# Swapping residues in an antibody Fv against an Acinetobacter ASCH domain protein

The target is an ASCH domain-containing protein from Acinetobacter.

Target sequence: MNIVLSIKPQFTNLILDGSKTIEMRTKIGKNFINGATIIIYSSTPIKAIVATAKINQIQILKKNEITEEHLKKICISEQYFNDYMQEKENCYLIEIKHVKKLDTPLYLKDLRKLGFTAPQSFCYAKECVQNLIDRQL

Starting Fv, numbered sequentially along each chain: VH: EVQLVESGGGLVQPGGSLRLSCAASGYTFSDYTMNWVRQAPGKGLEWMGWISSDGDDTIYADSVKGRFTFSLDTSKSTAYLQMNSLRAEDTAVYYCARLDDGDYLDYWGQGTLVTVSS VL: DIQMTQSPSSLSASVGDRVTITCKASQNIDYGLAWYQQKPGKAPKALIYSGYYLQSGVPYRFSGSGSGTDFTLTISSLQPEDFATYYCQQYFYRRHTFGQGTKVEIK

Predicted complex (target, then binder):
């Protein structure tokens, strides 16, 4: 089951240029497994699917186990991390690989015609969305 | 038309409790995070926190943490704000506001006044 | 916590004036800033999101600019209905912060 991840545009740009290799979440779904396909949705103001990637591995770490090296690969400041993890004890570090940029972004206005709703955090991709992505390959 | 309607405001004594409702219509309730914002008389806007559309994730501002609780009833398209241990400084107009694509507050309710006074 | 500081706290202007309001963030918030208009006794209304995108139905005399820490709301030719209080808000972090507001009054 392919996973649509909603990610802010500055972080999707860092994924695309190779600087960001880890996506951090406090919550994931049951289908977040090694080798799963990630469909990267760049949120407002871009509002488009811009890339795909694969999950290389997922680490579950306590807040106090996060190092400067982790923050570098996640591409967030300590301030951002502390805000994100407020009242949270654990996080999931989703290491990504094989990032493939789409030639043409799939914009939300067009995806809505297929019944797609932009997720707040993540959702699972329907076949119609996957077919549009496959045409870009 | 997106509409948010707050209700349940009124006069309450210090130390009391009150539950506010935010009835939503004109959109798919389960697609959007709900925020609570308050405004004391003559003062600016104060962000109070949010609750995710599935109810599983919440953030509270420090000023209300531990005393206020957000919840949802998806079957009624309604968000709730439970206020306990109320103080005089909690006197304000309370707004619910919808988070667009997880970013900014695109639609607001009209507000409901809560007065905390002896 | 991210602090949002608006300048000025209030201003007096005439219909037709160009009005500029600034908002400064204590940390880099990229483009994660919105502007709201609030008239007395009414709920706030969104004007600008992502620093410079106009919300649907907002007149083109409103514009936003800036990124990072310094943001500006401009009203190119003030109209009678624009006398209100304006708030900026950062939403780059999960914990949101409003500026203290700028009251725009008739001169």
């Amino acid at each position: 089951m392919n996973i649509v991840l909603s990610i802010k545009p500055q972080f999707t740009n860092l994924i695309l240029d190779g600087s960001k290799t880890i996506e951090m979440r406090t919550k994931i779904g049951k289908n977040f497994i090694n080798g799963a396909t990630i469909i990267i949705y760049s949120s407002t103001p871009i509002k488009a699917i811009v890339a795909t990637a694969k999950i290389n591995q997922i680490q579950i770490l306590k807040k106090n186990e996060i190092t400067e090296e982790h923050l570098k690969k996640i591409c967030i400041s300590e301030q951002y991390f502390n805000d994100y993890m407020q009242e949270k004890e654990n996080c999931y570090l989703i290491e990504i690989k094989h990032v493939k940029k789409l030639d043409t972004p799939l914009y939300l206005k067009d995806l809505r015609k297929l019944g797609f709703t932009a997720p707040q955090s993540f959702c699972y991709a329907k076949e119609c969305v996957q077919n549009l992505i496959d045409r870009q390959l | 038309e997106v509409q948010l309607v707050e209700s349940g405001g009124g006069l309450v004594q210090p130390g009391g409790s009150l539950r506010l409702s935010c009835a939503a219509s004109g959109y798919t309730f389960s697609d959007y995070t709900m925020n609570w914002v308050r405004q004391a008389p003559g003062k600016g806007l104060e962000w109070m926190g949010w609750i995710s559309s599935d109810g599983d994730d919440t953030i509270y501002a420090d000023s209300v943490k531990g005393r206020f609780t957000f919840s949802l009833d998806t079957s009624k398209s309604t968000a709730y704000l439970q206020m306990n241990s109320l103080r005089a400084e909690d006197t304000a107009v309370y707004y619910c506001a919808r988070l667009d694509d997880g970013d900014y507050l695109d639609y607001w309710g009209q507000g409901t006044l809560v007065t905390v006074s002896s | 916590d991210i602090q949002m500081t608006q300048s000025p706290s209030s201003l007096s202007a005439s219909v037709g004036d160009r009005v500029t309001i600034t908002c400064k963030a204590s940390q880099n918030i990229d483009y994660g800033l919105a502007w709201y208009q609030q008239k007395p006794g009414k709920a706030p209304k969104a004007l600008i999101y992502s620093g410079y995108y106009l919300q649907s139905g907002v007149p083109y005399r409103f514009s936003g600019s800036g990124s990072g820490t310094d943001f500006t709301l401009t009203i190119s030719s003030l109209q009678p209905e624009d006398f209100a209080t304006y708030y900026c808000q950062q939403y780059f972090y999960r914990r949101h912060t409003f500026g203290q507001g700028t009251k725009v009054e008739i001169k």

All structures and binding effects described here are computed predictions, not measurements.

## VL D30Y

Does VL D30Y improve predicted binding? Yes, it does. In CDR-L1, the original aspartate only grazes target Q10, while tyrosine packs against it. The broad ring probably gives the glutamine more surface to rest on. This variant becomes the baseline, the design against which the next step is judged.

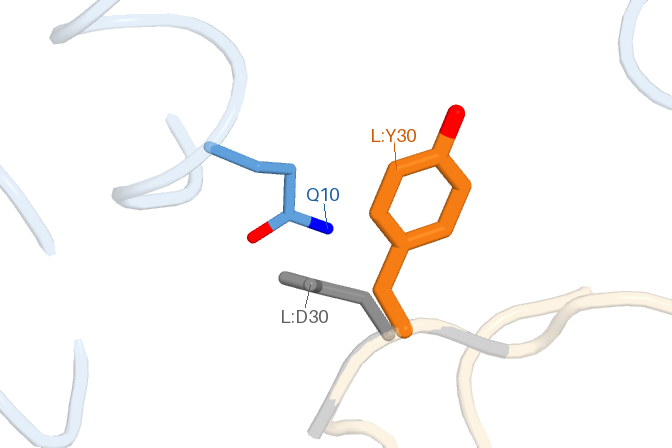
VL D30Y beside target Q10, with the old side chain gray, the new one orange and the target blue. These views use one predicted model apiece and draw its polar contacts as dashes; the text counts only contacts that most of the models share.

## VL Y93S

Would the Fv bind better or worse after VL Y93S? Far worse, by prediction. This CDR-L3 tyrosine lies against target Q79, Y80 and D83, and serine is probably too small to cover that patch. The variant cannot be placed reliably on the target, so its contacts are unknown. Tyrosine stays.

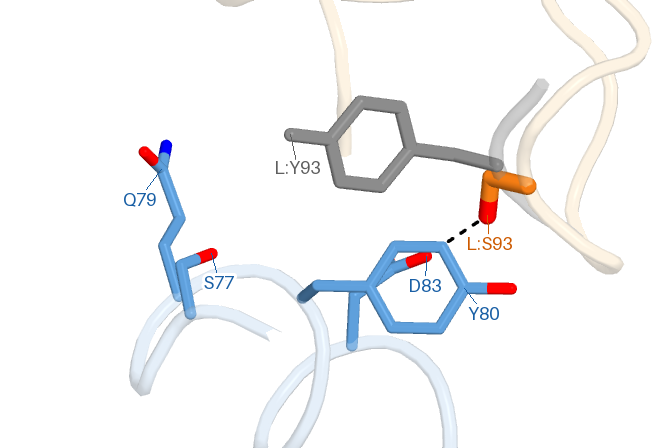
VL Y93S with target S77, Q79, Y80 and D83.

## VL Y53V

Can VL Y53V be regarded as beneficial? No, it is predicted to make little difference. Both side chains pack against target P45 from CDR-L2, suggesting that a smaller nonpolar group suffices. Elsewhere, the VH G102 backbone hydrogen bond to target T44 and the VH D103 salt bridge to target K8 disappear without evident cost. The baseline is unchanged.

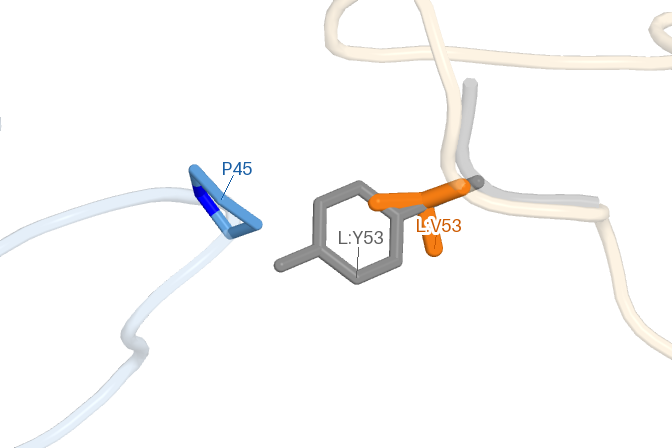
VL Y53V with target P45.

## VL Y93R

Is VL Y93R an improvement? No, it is a large predicted regression, with no dependable bound structure. Arginine is big, but it is also flexible and charged. Together with the serine result, this suggests that target Q79, Y80 and D83 favor a flat aromatic ring over size alone. Tyrosine stays again.

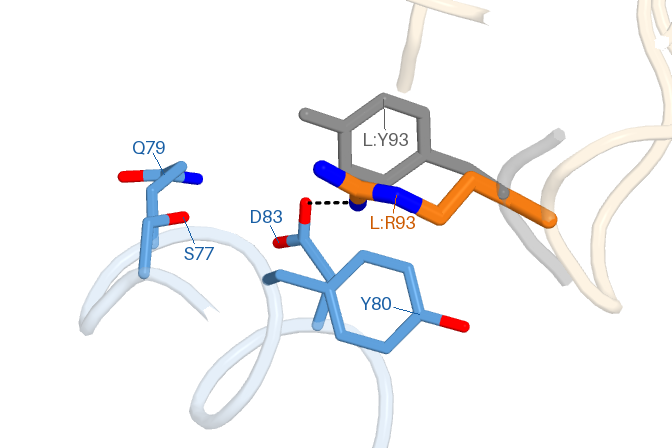
VL Y93R with target S77, Q79, Y80 and D83.

## VL F92R

Would binding be stronger or weaker after VL F92R? Much weaker, the prediction says. The baseline's CDR-L3 phenylalanine nestles against target F11 and Y80, while the arginine variant's placement is uncertain. A charged group is probably a poor partner for those aromatic rings, and the swap is dropped.

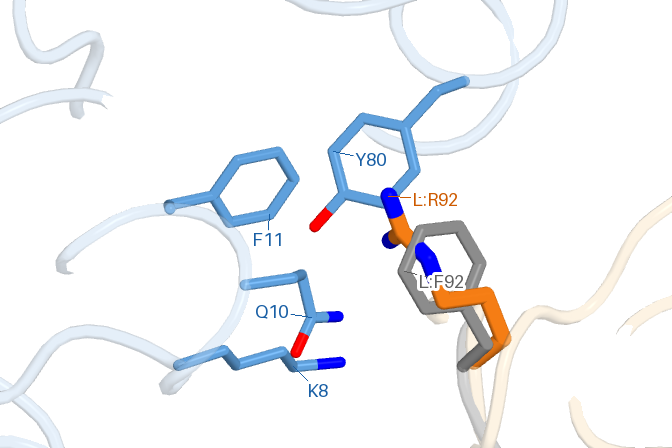
VL F92R laid onto the baseline's pose, with target K8, Q10, F11 and Y80.

## VL Y91T

Does VL Y91T help the Fv engage its target? No, it is predicted to be detrimental. Both residues only brush target K8 from CDR-L3, so local contacts do not explain the result. Farther off, VH D31 loses its packing against target T117 and VH D100 its salt bridge to target K47. The tyrosine, which is retained, may help position the binding loops.

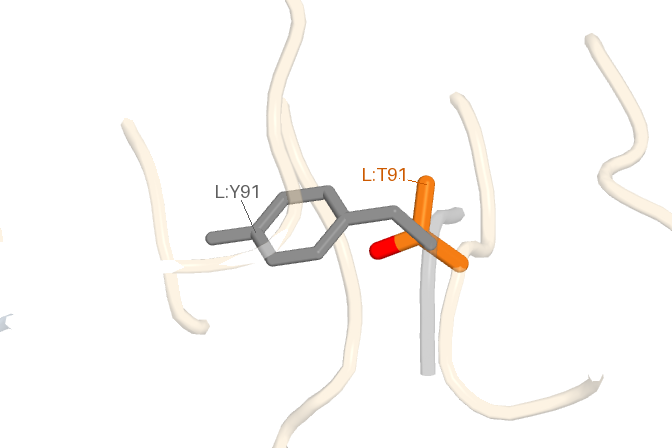
VL Y91T, with no target residue near enough to draw.

## VH T33N

Does VH T33N represent an improvement? Yes, predicted binding improves. The contacts do not show why: both threonine and asparagine make only glancing contact with target Q120 from CDR-H1, and the VH G102 backbone hydrogen bond to target T44 is lost. The swap joins VL D30Y in the baseline.

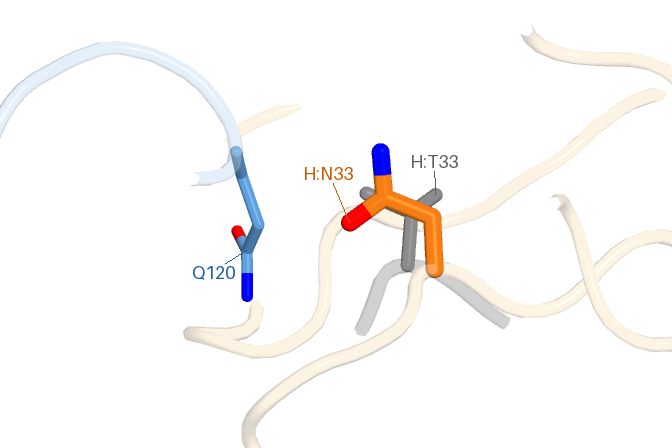
VH T33N with target Q120.

## VH D100E

Would the Fv bind better or worse with VH D100E? Worse, as modelled. This CDR-H3 aspartate packs against and hydrogen-bonds to target T44 while forming a salt bridge with target K47. Glutamate keeps only the bridge.

Neighboring VH D101 picks up packing against target T44 but loses its hydrogen bond to target Y41, and the VL F92 backbone lets go of target K8. With the charge unchanged, the extra length is the likely problem. Aspartate stays.

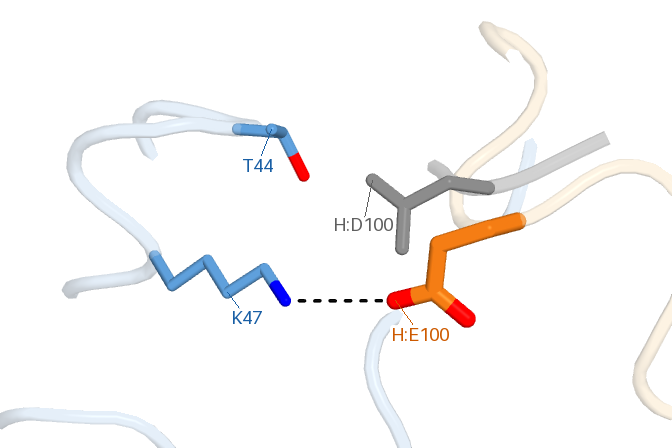
VH D100E with target T44 and K47.

## VL G32D

Can VL G32D be counted as beneficial? Yes, the predicted benefit is large. Glycine makes no lasting target contact from this CDR-L1 position, whereas aspartate forms a salt bridge with target K8 and a hydrogen bond with target Q10. Serving both neighbors with one short acidic side chain plausibly drives the gain.

Elsewhere, VH D31 gains a hydrogen bond to target T117, and VH I59 and VH D101 now pack against target Q86 and A118, respectively. The VL F92 backbone bond to target K8 is lost. The swap enters the baseline.

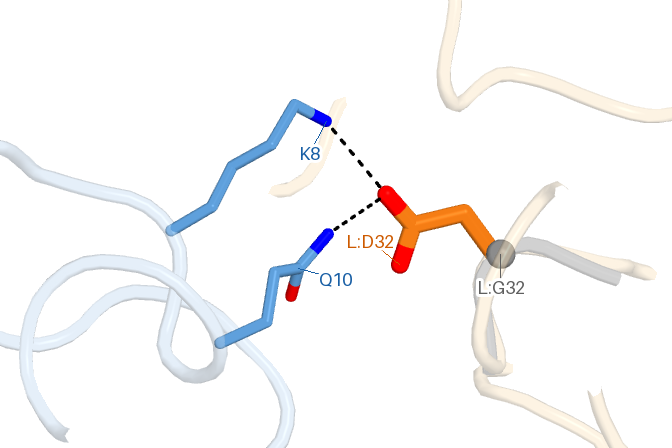
VL G32D with target K8 and Q10.

## VH D103G

Does VH D103G improve binding? No, predicted binding is neither better nor worse. Glycine removes a CDR-H3 salt bridge to target K8 and makes no stable contact itself, but the VH G102 backbone gains a hydrogen bond to that lysine. This bond, along with VL D32, may make the bridge dispensable. The baseline keeps aspartate.

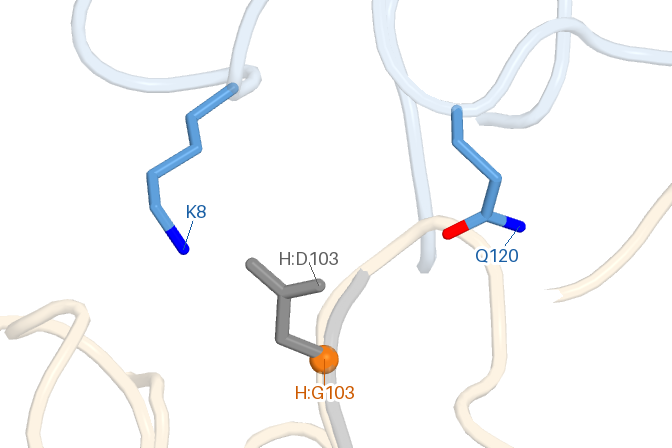
VH D103G with target K8 and Q120.

## VH N33D

Would binding be better or worse after VH N33D? Neither, it is expected to be similar. In the current baseline, asparagine packs against target Q120, and aspartate does likewise. Their shared shape, which differs from threonine's, may matter more than charge. Asparagine remains.

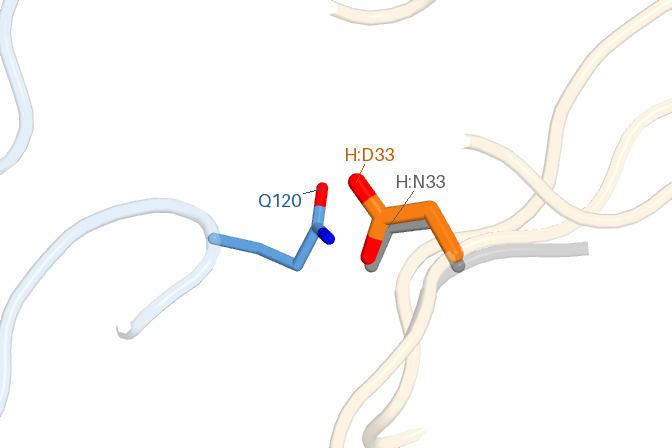
VH N33D with target Q120.

## VL R94F

Is VL R94F good for target engagement? No, it is predicted to be highly detrimental. This CDR-L3 arginine hydrogen-bonds through its backbone to target D83, and both packs against target Y84 and bonds to its backbone. Phenylalanine packs against target Y80, D83 and Y84 but makes neither bond.

The VH D31 bond to target T117 and VH D101 packing against target A118 also go. Arginine's hydrogen bonds seem to outweigh any repulsion from nearby target K88, and it stays.

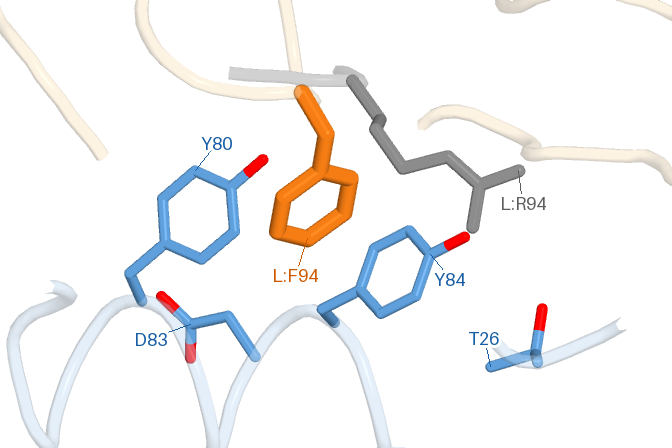
VL R94F with target T26, Y80, D83 and Y84.

## VL Y30G

Does VL Y30G improve on the baseline? No, it is a predicted regression. Glycine has no side chain to replace the tyrosine's packing against target Q10, which supports the idea that the ring supplies useful surface. Tyrosine is kept.

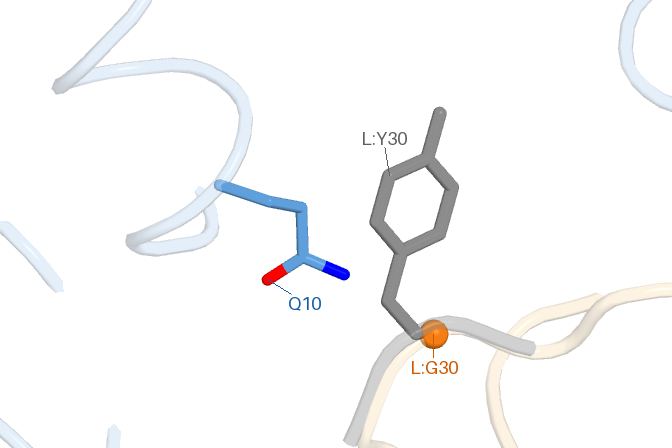
VL Y30G with target Q10.

## VL Y30E

Would the Fv bind more or less tightly with VL Y30E? Far less tightly, by prediction. Glutamate only skims target Q10, where tyrosine packs. The VL F92 backbone regains its bond to target K8, but VH D103 loses its salt bridge there, and VH I59 and VH D101 stop packing against target Q86 and A118. Another negative charge near VL D32 may add to the cost of losing the ring. The baseline stands.

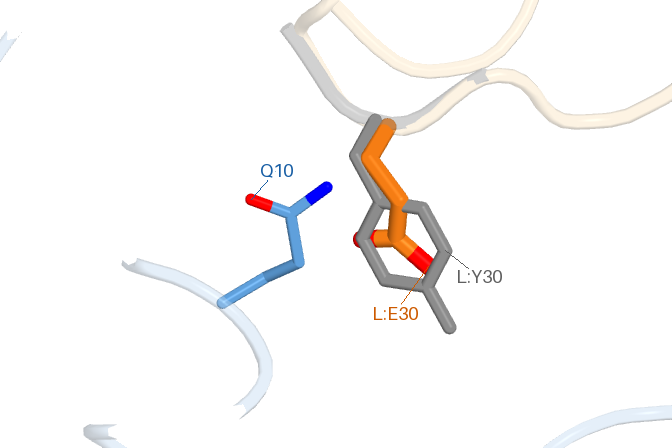
VL Y30E with target Q10.

## VL F92V

Can VL F92V be considered beneficial? No, the computed penalty is large. Phenylalanine now packs against target Q10, F11 and Y80. Valine trades all that for a backbone hydrogen bond to target K8, while VL R95 loses its hydrogen bond to target Q86. Since arginine also fares badly, the site appears to need an aromatic ring, and phenylalanine stays.

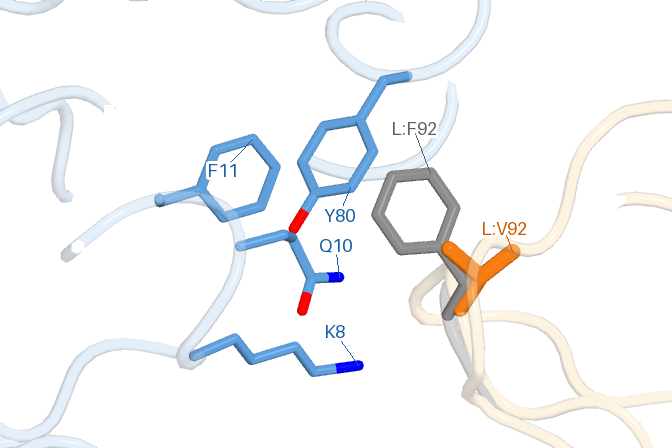
VL F92V with target K8, Q10, F11 and Y80.

## VH G102P

Is VH G102P an improvement? No, predicted binding declines. The CDR-H3 glycine lightly touches target K8, S43 and T44. Proline packs against T44, and VH D101 gains a backbone hydrogen bond to the same target residue.

However, VH D100 and VH D31 lose their hydrogen bonds to target T44 and T117, and VH D101 no longer packs against target A118. Proline's rigid ring may distort the loop, and glycine is retained.

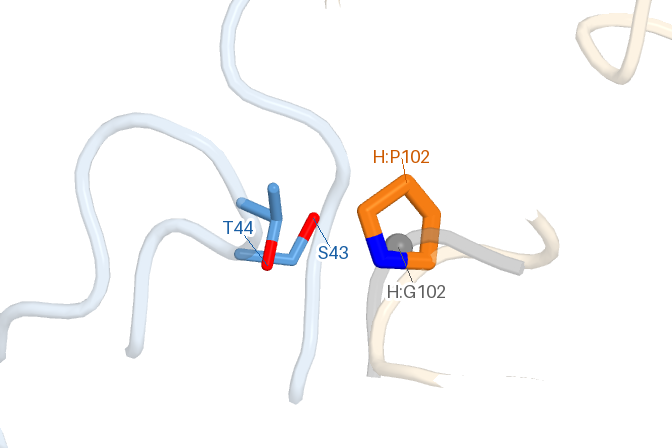
VH G102P with target S43 and T44.

## The resulting design

The best design combines VL D30Y, VH T33N and VL G32D. It is predicted to bind far better than the starting Fv, with a confidently modelled interface.

Final sequence: VH: EVQLVESGGGLVQPGGSLRLSCAASGYTFSDYNMNWVRQAPGKGLEWMGWISSDGDDTIYADSVKGRFTFSLDTSKSTAYLQMNSLRAEDTAVYYCARLDDGDYLDYWGQGTLVTVSS VL: DIQMTQSPSSLSASVGDRVTITCKASQNIYYDLAWYQQKPGKAPKALIYSGYYLQSGVPYRFSGSGSGTDFTLTISSLQPEDFATYYCQQYFYRRHTFGQGTKVEIK

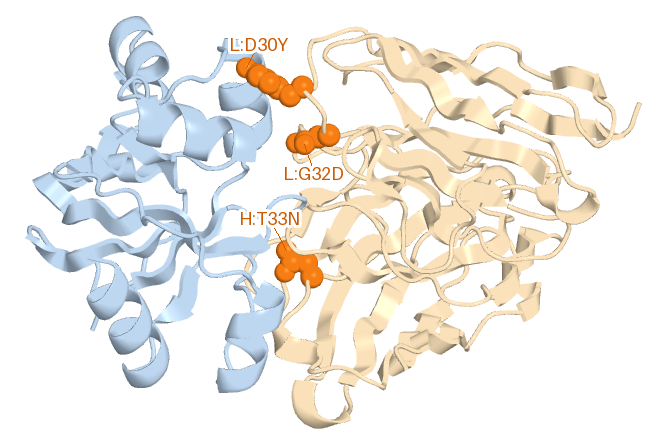
The final complex, with the target pale blue, the binder pale orange and the side chains that differ from the start as orange spheres.

## What this target wants from a binder

The predictions favor an aromatic CDR-L3, with VL F92 against target Q10, F11 and Y80, and VL Y93 against target Q79, Y80 and D83. They also favor keeping VL Y91, despite its light contact, and the hydrogen-bonding VL R94. In CDR-L1, they prefer a ring at VL 30 for target Q10 and a short acid at VL 32 for target K8 and Q10.

In VH, they favor aspartate at 100 for target T44 and K47, glycine at 102, and asparagine or aspartate at 33. Modelled salt bridges from CDR-H2 aspartates to target K27 and K88 appear in both the starting and final designs, though no step tests them. VL 53 tolerates valine, and VH 103 tolerates glycine.

The predictions argue against removing the CDR-L3 rings, trading the VL R94 hydrogen bonds for packing, placing an acid or glycine at VL 30, lengthening VH D100, or stiffening VH 102 with proline.